Side-chain replacements in a minibinder against a Pasteurellaceae G domain-containing protein

The binder covers a surface near the C-terminal end of a G domain-containing protein from Pasteurellaceae, made up of an exposed strand edge, the following loop and one face of a helix. This 64-residue minibinder lays its first strand along that edge and sets two helices against the helical face. Every structure and every effect on binding described here is computed, not measured.

Target sequence: MKKVIIGFYGAANNGKTNSLNELINFFDHSKNPNNFSNKDKLECFDYNGIKLGITTDGDYKETISQNIQTLIKKKCDIIVTACRTKGETHDAINSYKKDYDIHYITCPYLYGVEGSQPNEEKLKKLYFSSAVFVKSYIDQLLK

Starting binder: QLYIKINKKNPIDYIQYRIIAANLNGYDISKFSKLFDFGRKLTKEYESGKITFDEFVKKLKEYI

A model of the two together, with the target as the first chain:
Amino acid sequence: MKKVIIGFYGAANNGKTNSLNELINFFDHSKNPNNFSNKDKLECFDYNGIKLGITTDGDYKETISQNIQTLIKKKCDIIVTACRTKGETHDAINSYKKDYDIHYITCPYLYGVEGSQPNEEKLKKLYFSSAVFVKSYIDQLLK
Amino acid sequence: QLYIKINKKNPIDYIQYRIIAANLNGYDISKFSKLFDFGRKLTKEYESGKITFDEFVKKLKEYI
């Protein structure tokens, strides 16, 4: 299969890190205490005969570039990285298009009207749903 | 009242919108991989001109 980079894009604080941590949890069977934190992560998994890399820190091009190179050195076939909606972080990801198919997936968010705000339960459902979507996207690439 | 910010006129985003809306309404979305696969098949039909976007939405809604 051709190698793939998926940019999971959104503005800062739209839940990119939380959504990609939910995605990591689908693959992490170790119960590592670090996987229960909101901190940014870089992880690599063996999944269905390929190497899957996931990196959650997506606000700056230098960080994205370093993390992609780390996952390439780990021989990842599919790389999922957070990024901003446009600009330099897309330029960093797009620079790999000679060797990688580049895909972008929206990080959705919830908003309210008239003072309504999402509570923690609804945010957890949003993050989980976004992770299910990205996982389904990955699974289709492997068919 | 809460709204999902995503481009509902984009086929891939519309599939994601359906999955999110189902989970927010209390449905177990862990079994929706078949919905995703069907939605991607419909996306190809839309992009090739075989169906309109309204037909894509109607068919995806009928799948559930």
């Amino acid at each position: 299969m051709k190698k793939v980079i998926i940019g999971f894009y959104g503005a800062a604080n739209n839940g990119k890190t939380n959504s990609l941590n939910e995605l990591i949890n689908f693959f992490d069977h170790s119960k590592n205490p670090n996987n229960f934190s909101n901190k940014d992560k870089l992880e690599c998994f063996d999944y269905n005969g390929i190497k899957l890399g996931i990196t959650t820190d997506g606000d700056y091009k230098e960080t994205i570039s370093q993390n992609i190179q780390t996952l390439i050195k780990k021989k990842c076939d599919i790389i999922v990285t957070a990024c901003r909606t446009k600009g330099e972080t897309h330029d960093a990801i797009n620079s790999y298009k000679k060797d990688y198919d580049i895909h972008y997936i929206t990080c959705p968010y919830l908003y309210g009207v008239e003072g309504s705000q999402p509570n923690e339960e609804k945010l957890k459902k949003l993050y989980f749903s976004s992770a299910v979507f990205v996982k389904s996207y990955i699974d289709q690439l492997l068919k | 009242q809460l709204y999902i910010k995503i481009n509902k006129k984009n086929p891939i985003d519309y599939i994601q919108y359906r999955i999110i809306a189902a989970n927010l309404n209390g449905y177990d979305i862990s079994k929706f991989s078949k919905l995703f696969d069907f939605g991607r098949k419909l996306t190809k039909e839309y992009e090739s001109g075989k169906i309109t976007f309204d037909e894509f939405v109607k068919k995806l809604k009928e799948y559930i």

Residues numbered above 100 belong to the target, and the rest to the binder. Each round alters the parent, the best design so far, and is compared with it. Replacements come in pairs, so neither partner's effect is isolated.

Round 1 makes K5W and I6Y. K5, in the binder's strand, pairs its backbone with Y109 and lies against Y109 and Y111, while I6, in the following loop, touches T106. The pair is predicted to weaken binding greatly. W5 keeps the pairing and reaches T106, but Y6 finds no stable contact, suggesting that the larger ring fits poorly there.

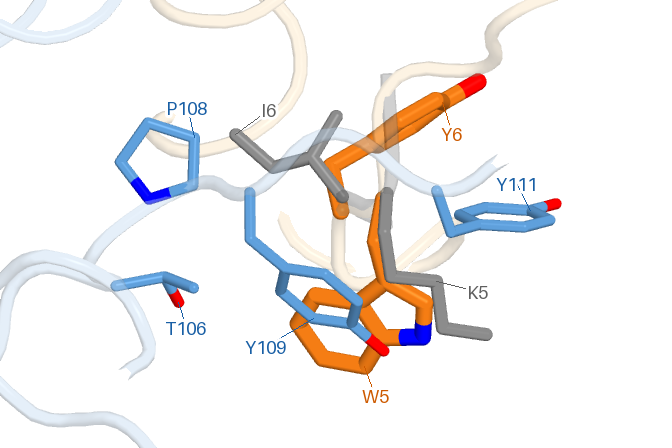
K5W and I6Y near T106, P108, Y109 and Y111, with old side chains in gray, new ones in orange and target residues in blue. In every panel, a dashed line is a polar contact in that particular model; the discussion ignores those that don't recur across predictions.

Round 2 combines Q16W in the first helix with F36S in the second. Q16 hydrogen-bonds to the T106 backbone and touches P108 and F133; F36 rests on F133, S136, Y137 and Q140. The variant comes out far behind in the prediction. It has no reliable placement on the target, perhaps because tryptophan crowds one site while serine empties the other.

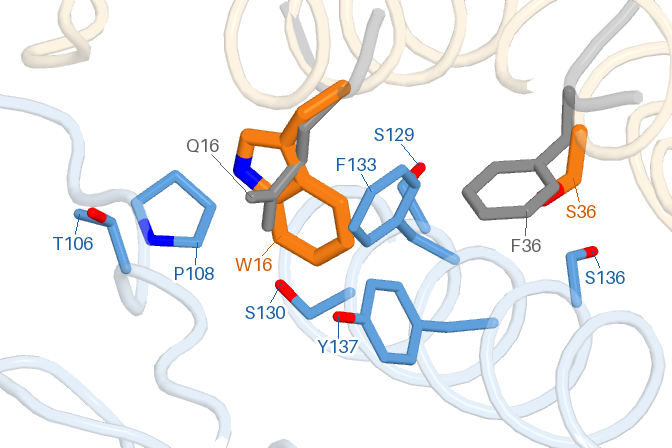
Q16W and F36S with target T106, P108, F133, S136 and Y137.

Round 3 tests L2I and D13T. L2, in the strand, contacts S116, Q117, P118 and K122, and D13, in the first helix, hydrogen-bonds to T106. The result is a much poorer predicted binder. I2 moves to L110 and T13 only grazes T106. The strand slips by two residues, pairing Y3 with Y109 instead of Y111, and this altered register probably contributes.

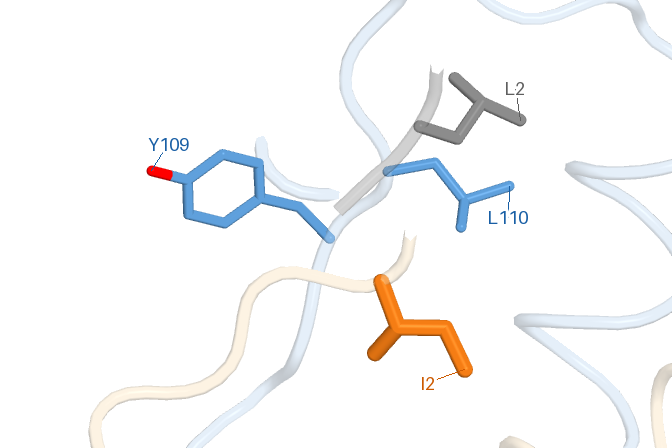
L2I near target Y109 and L110, with the old binder overlaid on the new pose.

Round 4 introduces Y3Q and F36N. Y3 pairs with the Y111 backbone and touches Y111 and V113, while F36 covers the patch around F133 and Y137. Binding is predicted to weaken. Q3 keeps the same partners; N36 hydrogen-bonds to the S136 backbone but loses Y137 and Q140. A small polar group likely compensates poorly for the ring.

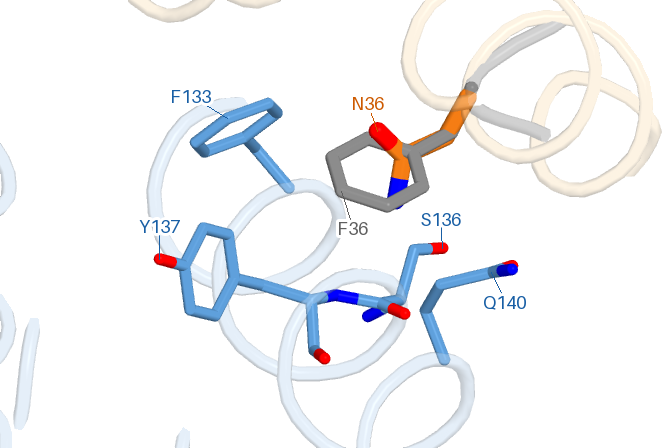
F36N beside target F133, S136, Y137 and Q140.

Round 5 pairs L2Y with L24E. L2 sits against the loop around P118, and L24, in the first helix, touches K122 and K125. This is expected to be a far weaker binder. Y2 adds G112 and a hydrogen bond to the Q117 backbone, and E24 forms a salt bridge with K122. These polar gains may not repay the loss of leucine's nonpolar packing.

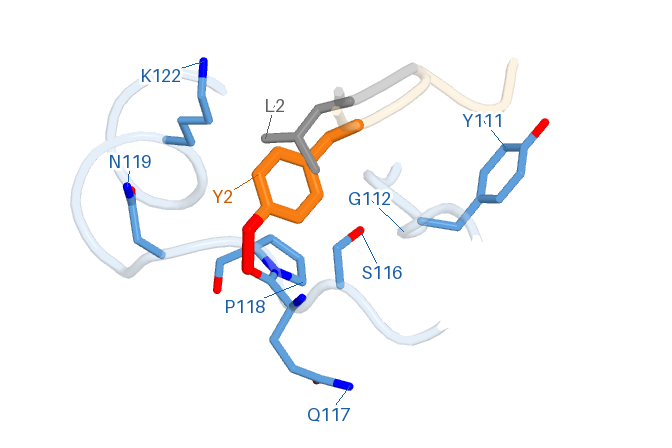
L2Y with target G112, S116, Q117, P118 and K122.

Round 6 makes N23D and R40A. N23, in the first helix, hydrogen-bonds to S129 and the K125 backbone; R40, in the second, hydrogen-bonds to Q140. The pair is predicted to be very harmful. Both new residues stay in contact but lose these bonds. Aspartate cannot donate a hydrogen bond to a backbone carbonyl, which may explain part of the cost.

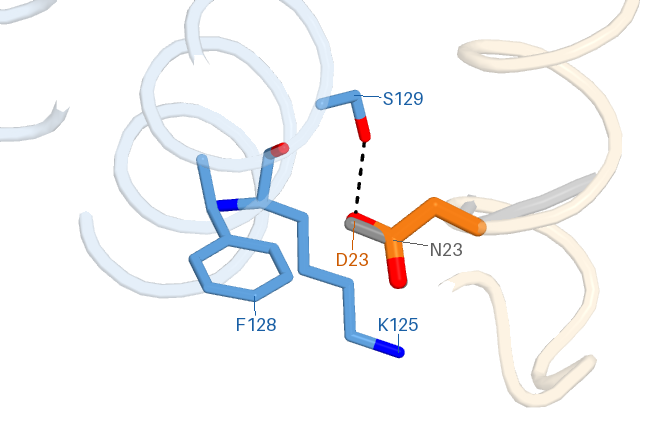
N23D near target K125, F128 and S129.

Round 7 tries Q1L and I15N. The backbone of the terminal Q1 hydrogen-bonds to S116, and I15, in the first helix, leans on F133. The design falls far behind in the prediction. No dependable binding position emerges. Leucine retains the backbone groups of Q1, so a polar asparagine against F133 is the likelier problem.

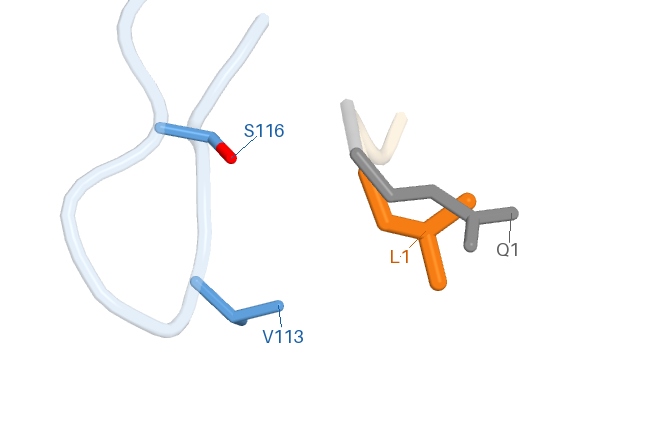
Q1L near target V113 and S116.

In round 8, I15L alters the same F133 contact, and D37V replaces a second-helix residue that forms a salt bridge with K143. Predicted binding weakens sharply. L15 still touches F133, V37 only brushes Q140, and R40 loses Q140. Valine's low helix propensity may disturb the second helix, but the contacts do not settle the cause.

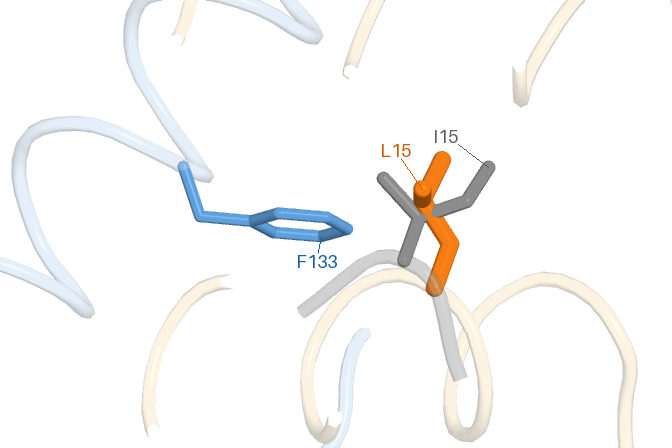
L15 in place of I15 beside target F133.

Round 9 combines I4M with F36M. I4, in the strand, lightly contacts P108 through Y111, and F36 lies over F133 and Y137. The variant is a much poorer predicted binder. The binder shifts, M4 meets T106 and P108, M36 loses Y137, and the strand slips as in round 3. Isoleucine's strand-favoring shape may help hold the register.

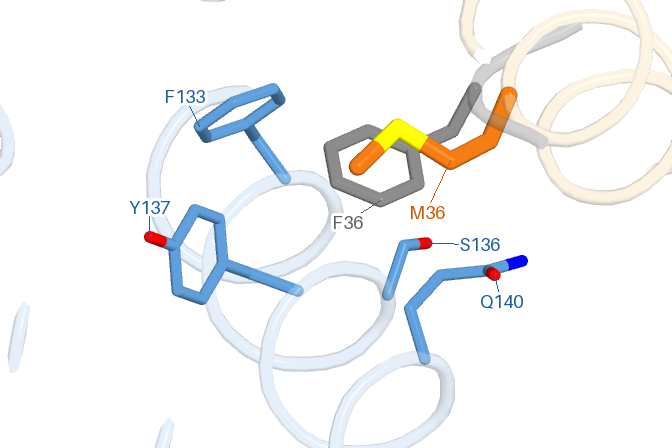
F36M with target F133, S136, Y137 and Q140.

Round 10 introduces N23S and I29E. N23 bonds to K125 and S129, while I29, in the second helix, touches F128, S129 and V132. The pair is predicted to strengthen binding, and this design becomes the parent. S23 keeps the bond to the K125 backbone, E29 retains F128, and I12 gains Y137. A compact donor may suit position 23, although the contacts do not clearly explain the gain.

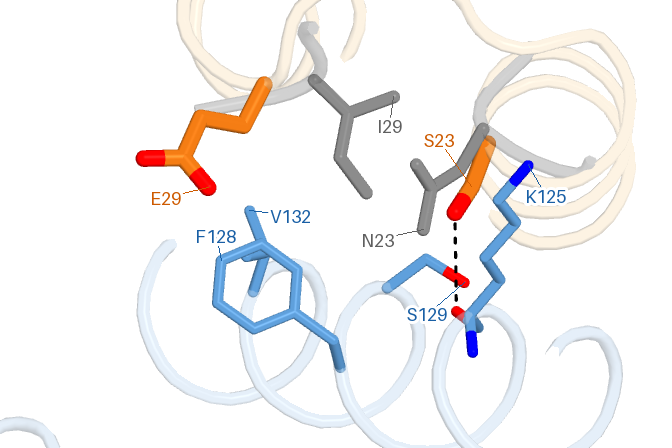
N23S and I29E near target K125, F128, S129 and V132.

Round 11 tests L2V and F36W. L2 now touches Q117, P118 and K122, and F36 holds its original patch. A far weaker binder is expected. V2 touches L110 and P118 but loses Q117 and K122. W36 keeps the same partners, yet I12 loses F133 and Y137, and D13 its bond to T106. Valine may be too short, and tryptophan may push the first helix aside.

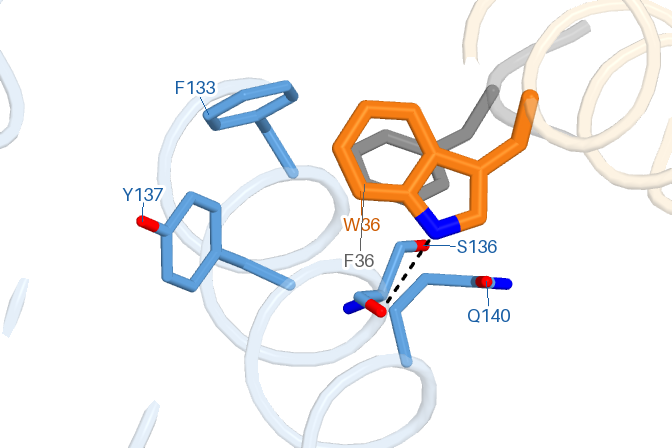
F36W against target F133, S136, Y137 and Q140.

Round 12 makes K5Y and R40E, replacing the lysine against Y109 and Y111 and the arginine bonded to Q140. The pair is predicted to be harmless but no improvement, so the parent stays. Y5 preserves the backbone pairing and both contacts, while E40 scarcely reaches Q140. Neither original positive charge appears essential.

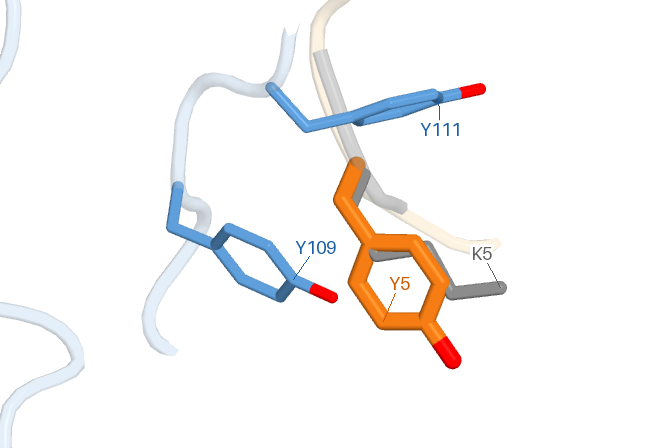
K5Y beside target Y109 and Y111.

Round 13 pairs I4H with R40G, altering the light contact with the target's strand and the bond to Q140. The variant comes out far behind in the prediction. The binder shifts, H4 touches P108, G40 has no lasting contact, and Q1 takes over the Y111 pairing. The slip again implicates position 4, and glycine may also loosen the second helix.

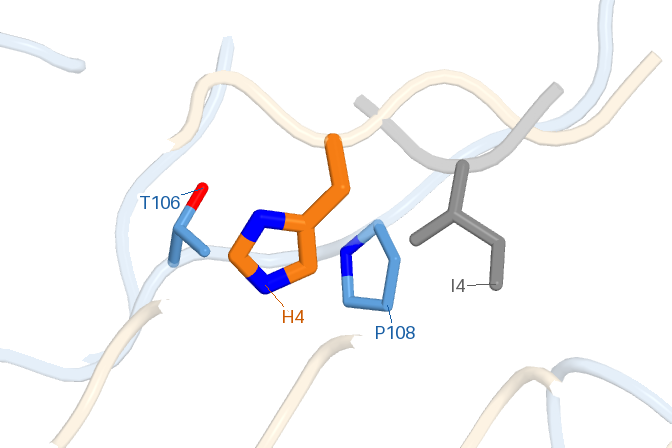
I4H near target T106 and P108, with the old binder overlaid on the new pose.

Round 14 tries I4P and K5R, at the strand residue that skims P108 through Y111 and its neighbor paired with Y109. The replacements are predicted to be very harmful. P4 makes no stable contact, R5 hydrogen-bonds to T106, and the register slips again. Proline lacks a backbone NH and probably disrupts the strand.

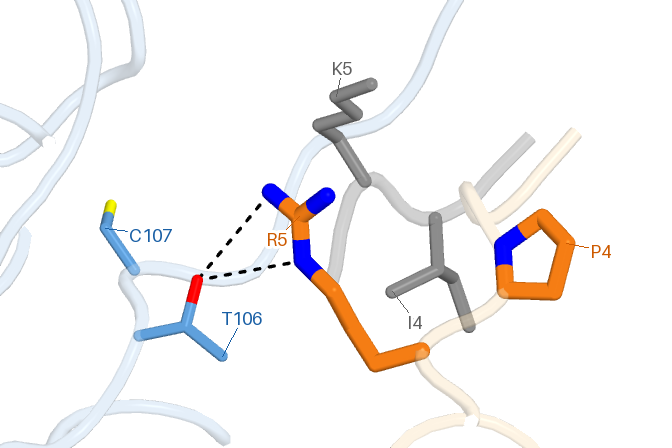
I4P and K5R near target T106 and C107, with the old binder overlaid on the new pose.

Round 15 combines Q16M and D37N. Q16 bonds to the T106 backbone and touches P108 and F133; D37 pairs with K143. Predicted binding is about unchanged, and the parent is retained. M16 keeps P108 and F133, while N37 hardly meets K143. Both polar links seem dispensable, perhaps because methionine preserves the packing.

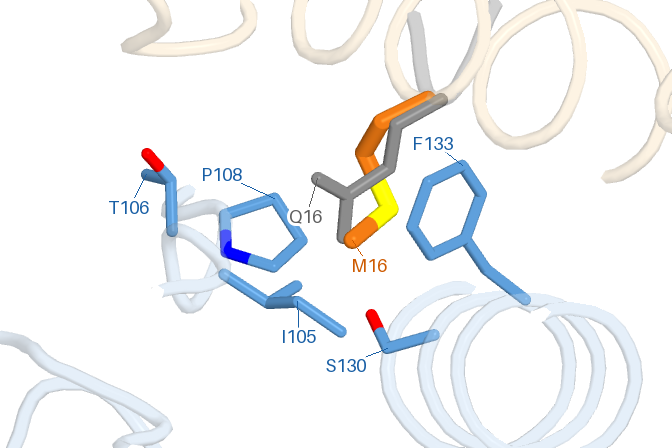
Q16M with target T106, P108 and F133.

Round 16 introduces K5L and S23W. K5 lies along Y109 and Y111, and S23 bonds to the K125 backbone. The result is a poorer predicted binder. L5 keeps the lysine's contacts. W23 touches K122, K125 and L126 but loses the hydrogen bond, and L24, E29 and F32 lose contacts nearby, suggesting that its bulk wedges the helices away.

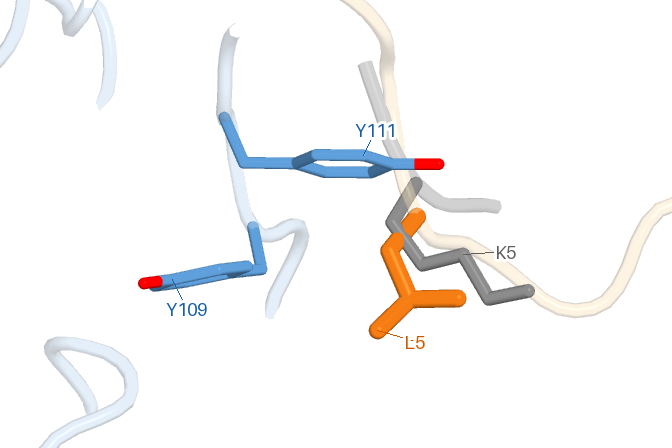
K5L beside target Y109 and Y111.

Round 17 makes L2I and S33T. L2 touches Q117, P118 and K122, and S33, in the second helix, just reaches S136. This design comes out ahead in the prediction and becomes the parent. I2 adds L110 and S116, T33 lightly touches V132 and S136, and the D37 salt bridge disappears. Isoleucine likely fills the site better here. Its different outcome in round 3 may reflect D13T or the earlier parent.

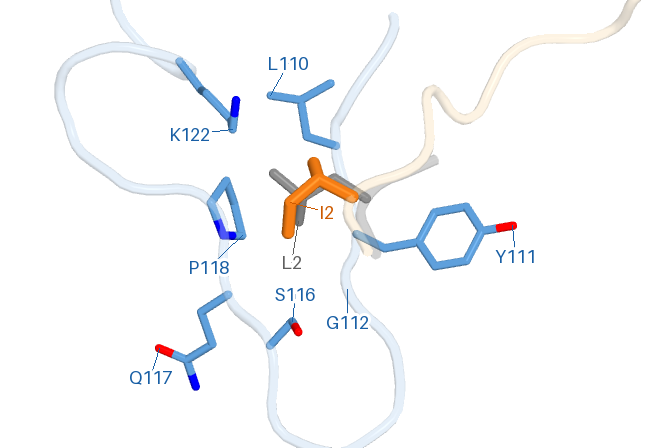
L2I with target L110, S116, Q117, P118 and K122.

Round 18 tests L24A and E29Q. L24 now touches L110 and K122, and E29 lies against F128 and V132. The pair is predicted to weaken binding greatly. A24 loses steady contact, and Q29 only grazes K135 and D139. As in round 5, removing leucine may deprive the first helix of a nonpolar anchor.

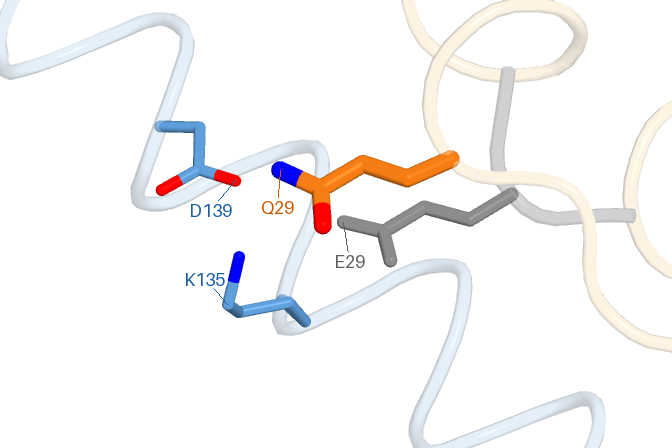
E29Q near target K135 and D139, with the old binder overlaid on the new pose.

The best design is that of round 17, carrying L2I, N23S, I29E and S33T. It is expected to be a far stronger binder than the start, and its interface is modelled with confidence.

Final binder: QIYIKINKKNPIDYIQYRIIAASLNGYDESKFTKLFDFGRKLTKEYESGKITFDEFVKKLKEYI

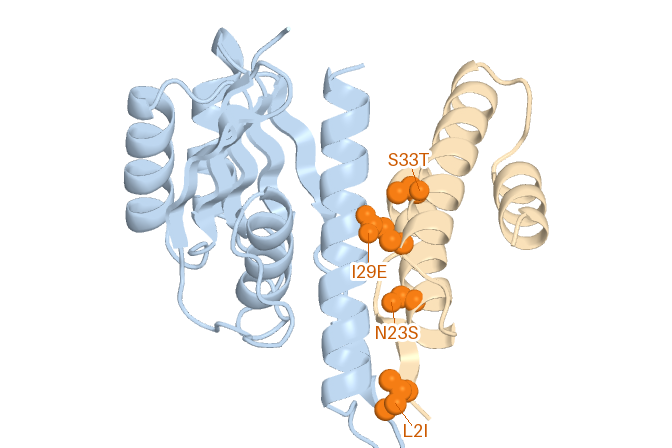
The final complex, with the target in pale blue, the binder in pale orange and side chains that differ from the start as orange spheres.

For this target, the predictions favor a strand held in register, with binder positions 3 and 5 pairing with Y111 and Y109. They favor isoleucine at 2, between L110 and the P118 loop, and at 4, where every replacement accompanies a slip. Along the target's helix, they favor nonpolar residues at 12, 15 and 20 around F133 and L126, leucine at 24 against L110 and K122, and phenylalanine at 36 over F133 and Y137. Position 23 appears to suit a small hydrogen-bond donor to the K125 backbone.

Position 5 accepts lysine or tyrosine, 16 glutamine or methionine, and 29 glutamate, while the polar links from 37 and 40 look optional. With the caution that all replacements are paired, the predictions argue against proline in the strand, tryptophan at 16, 23 or 36, and small or polar residues at 15, 24 and 36.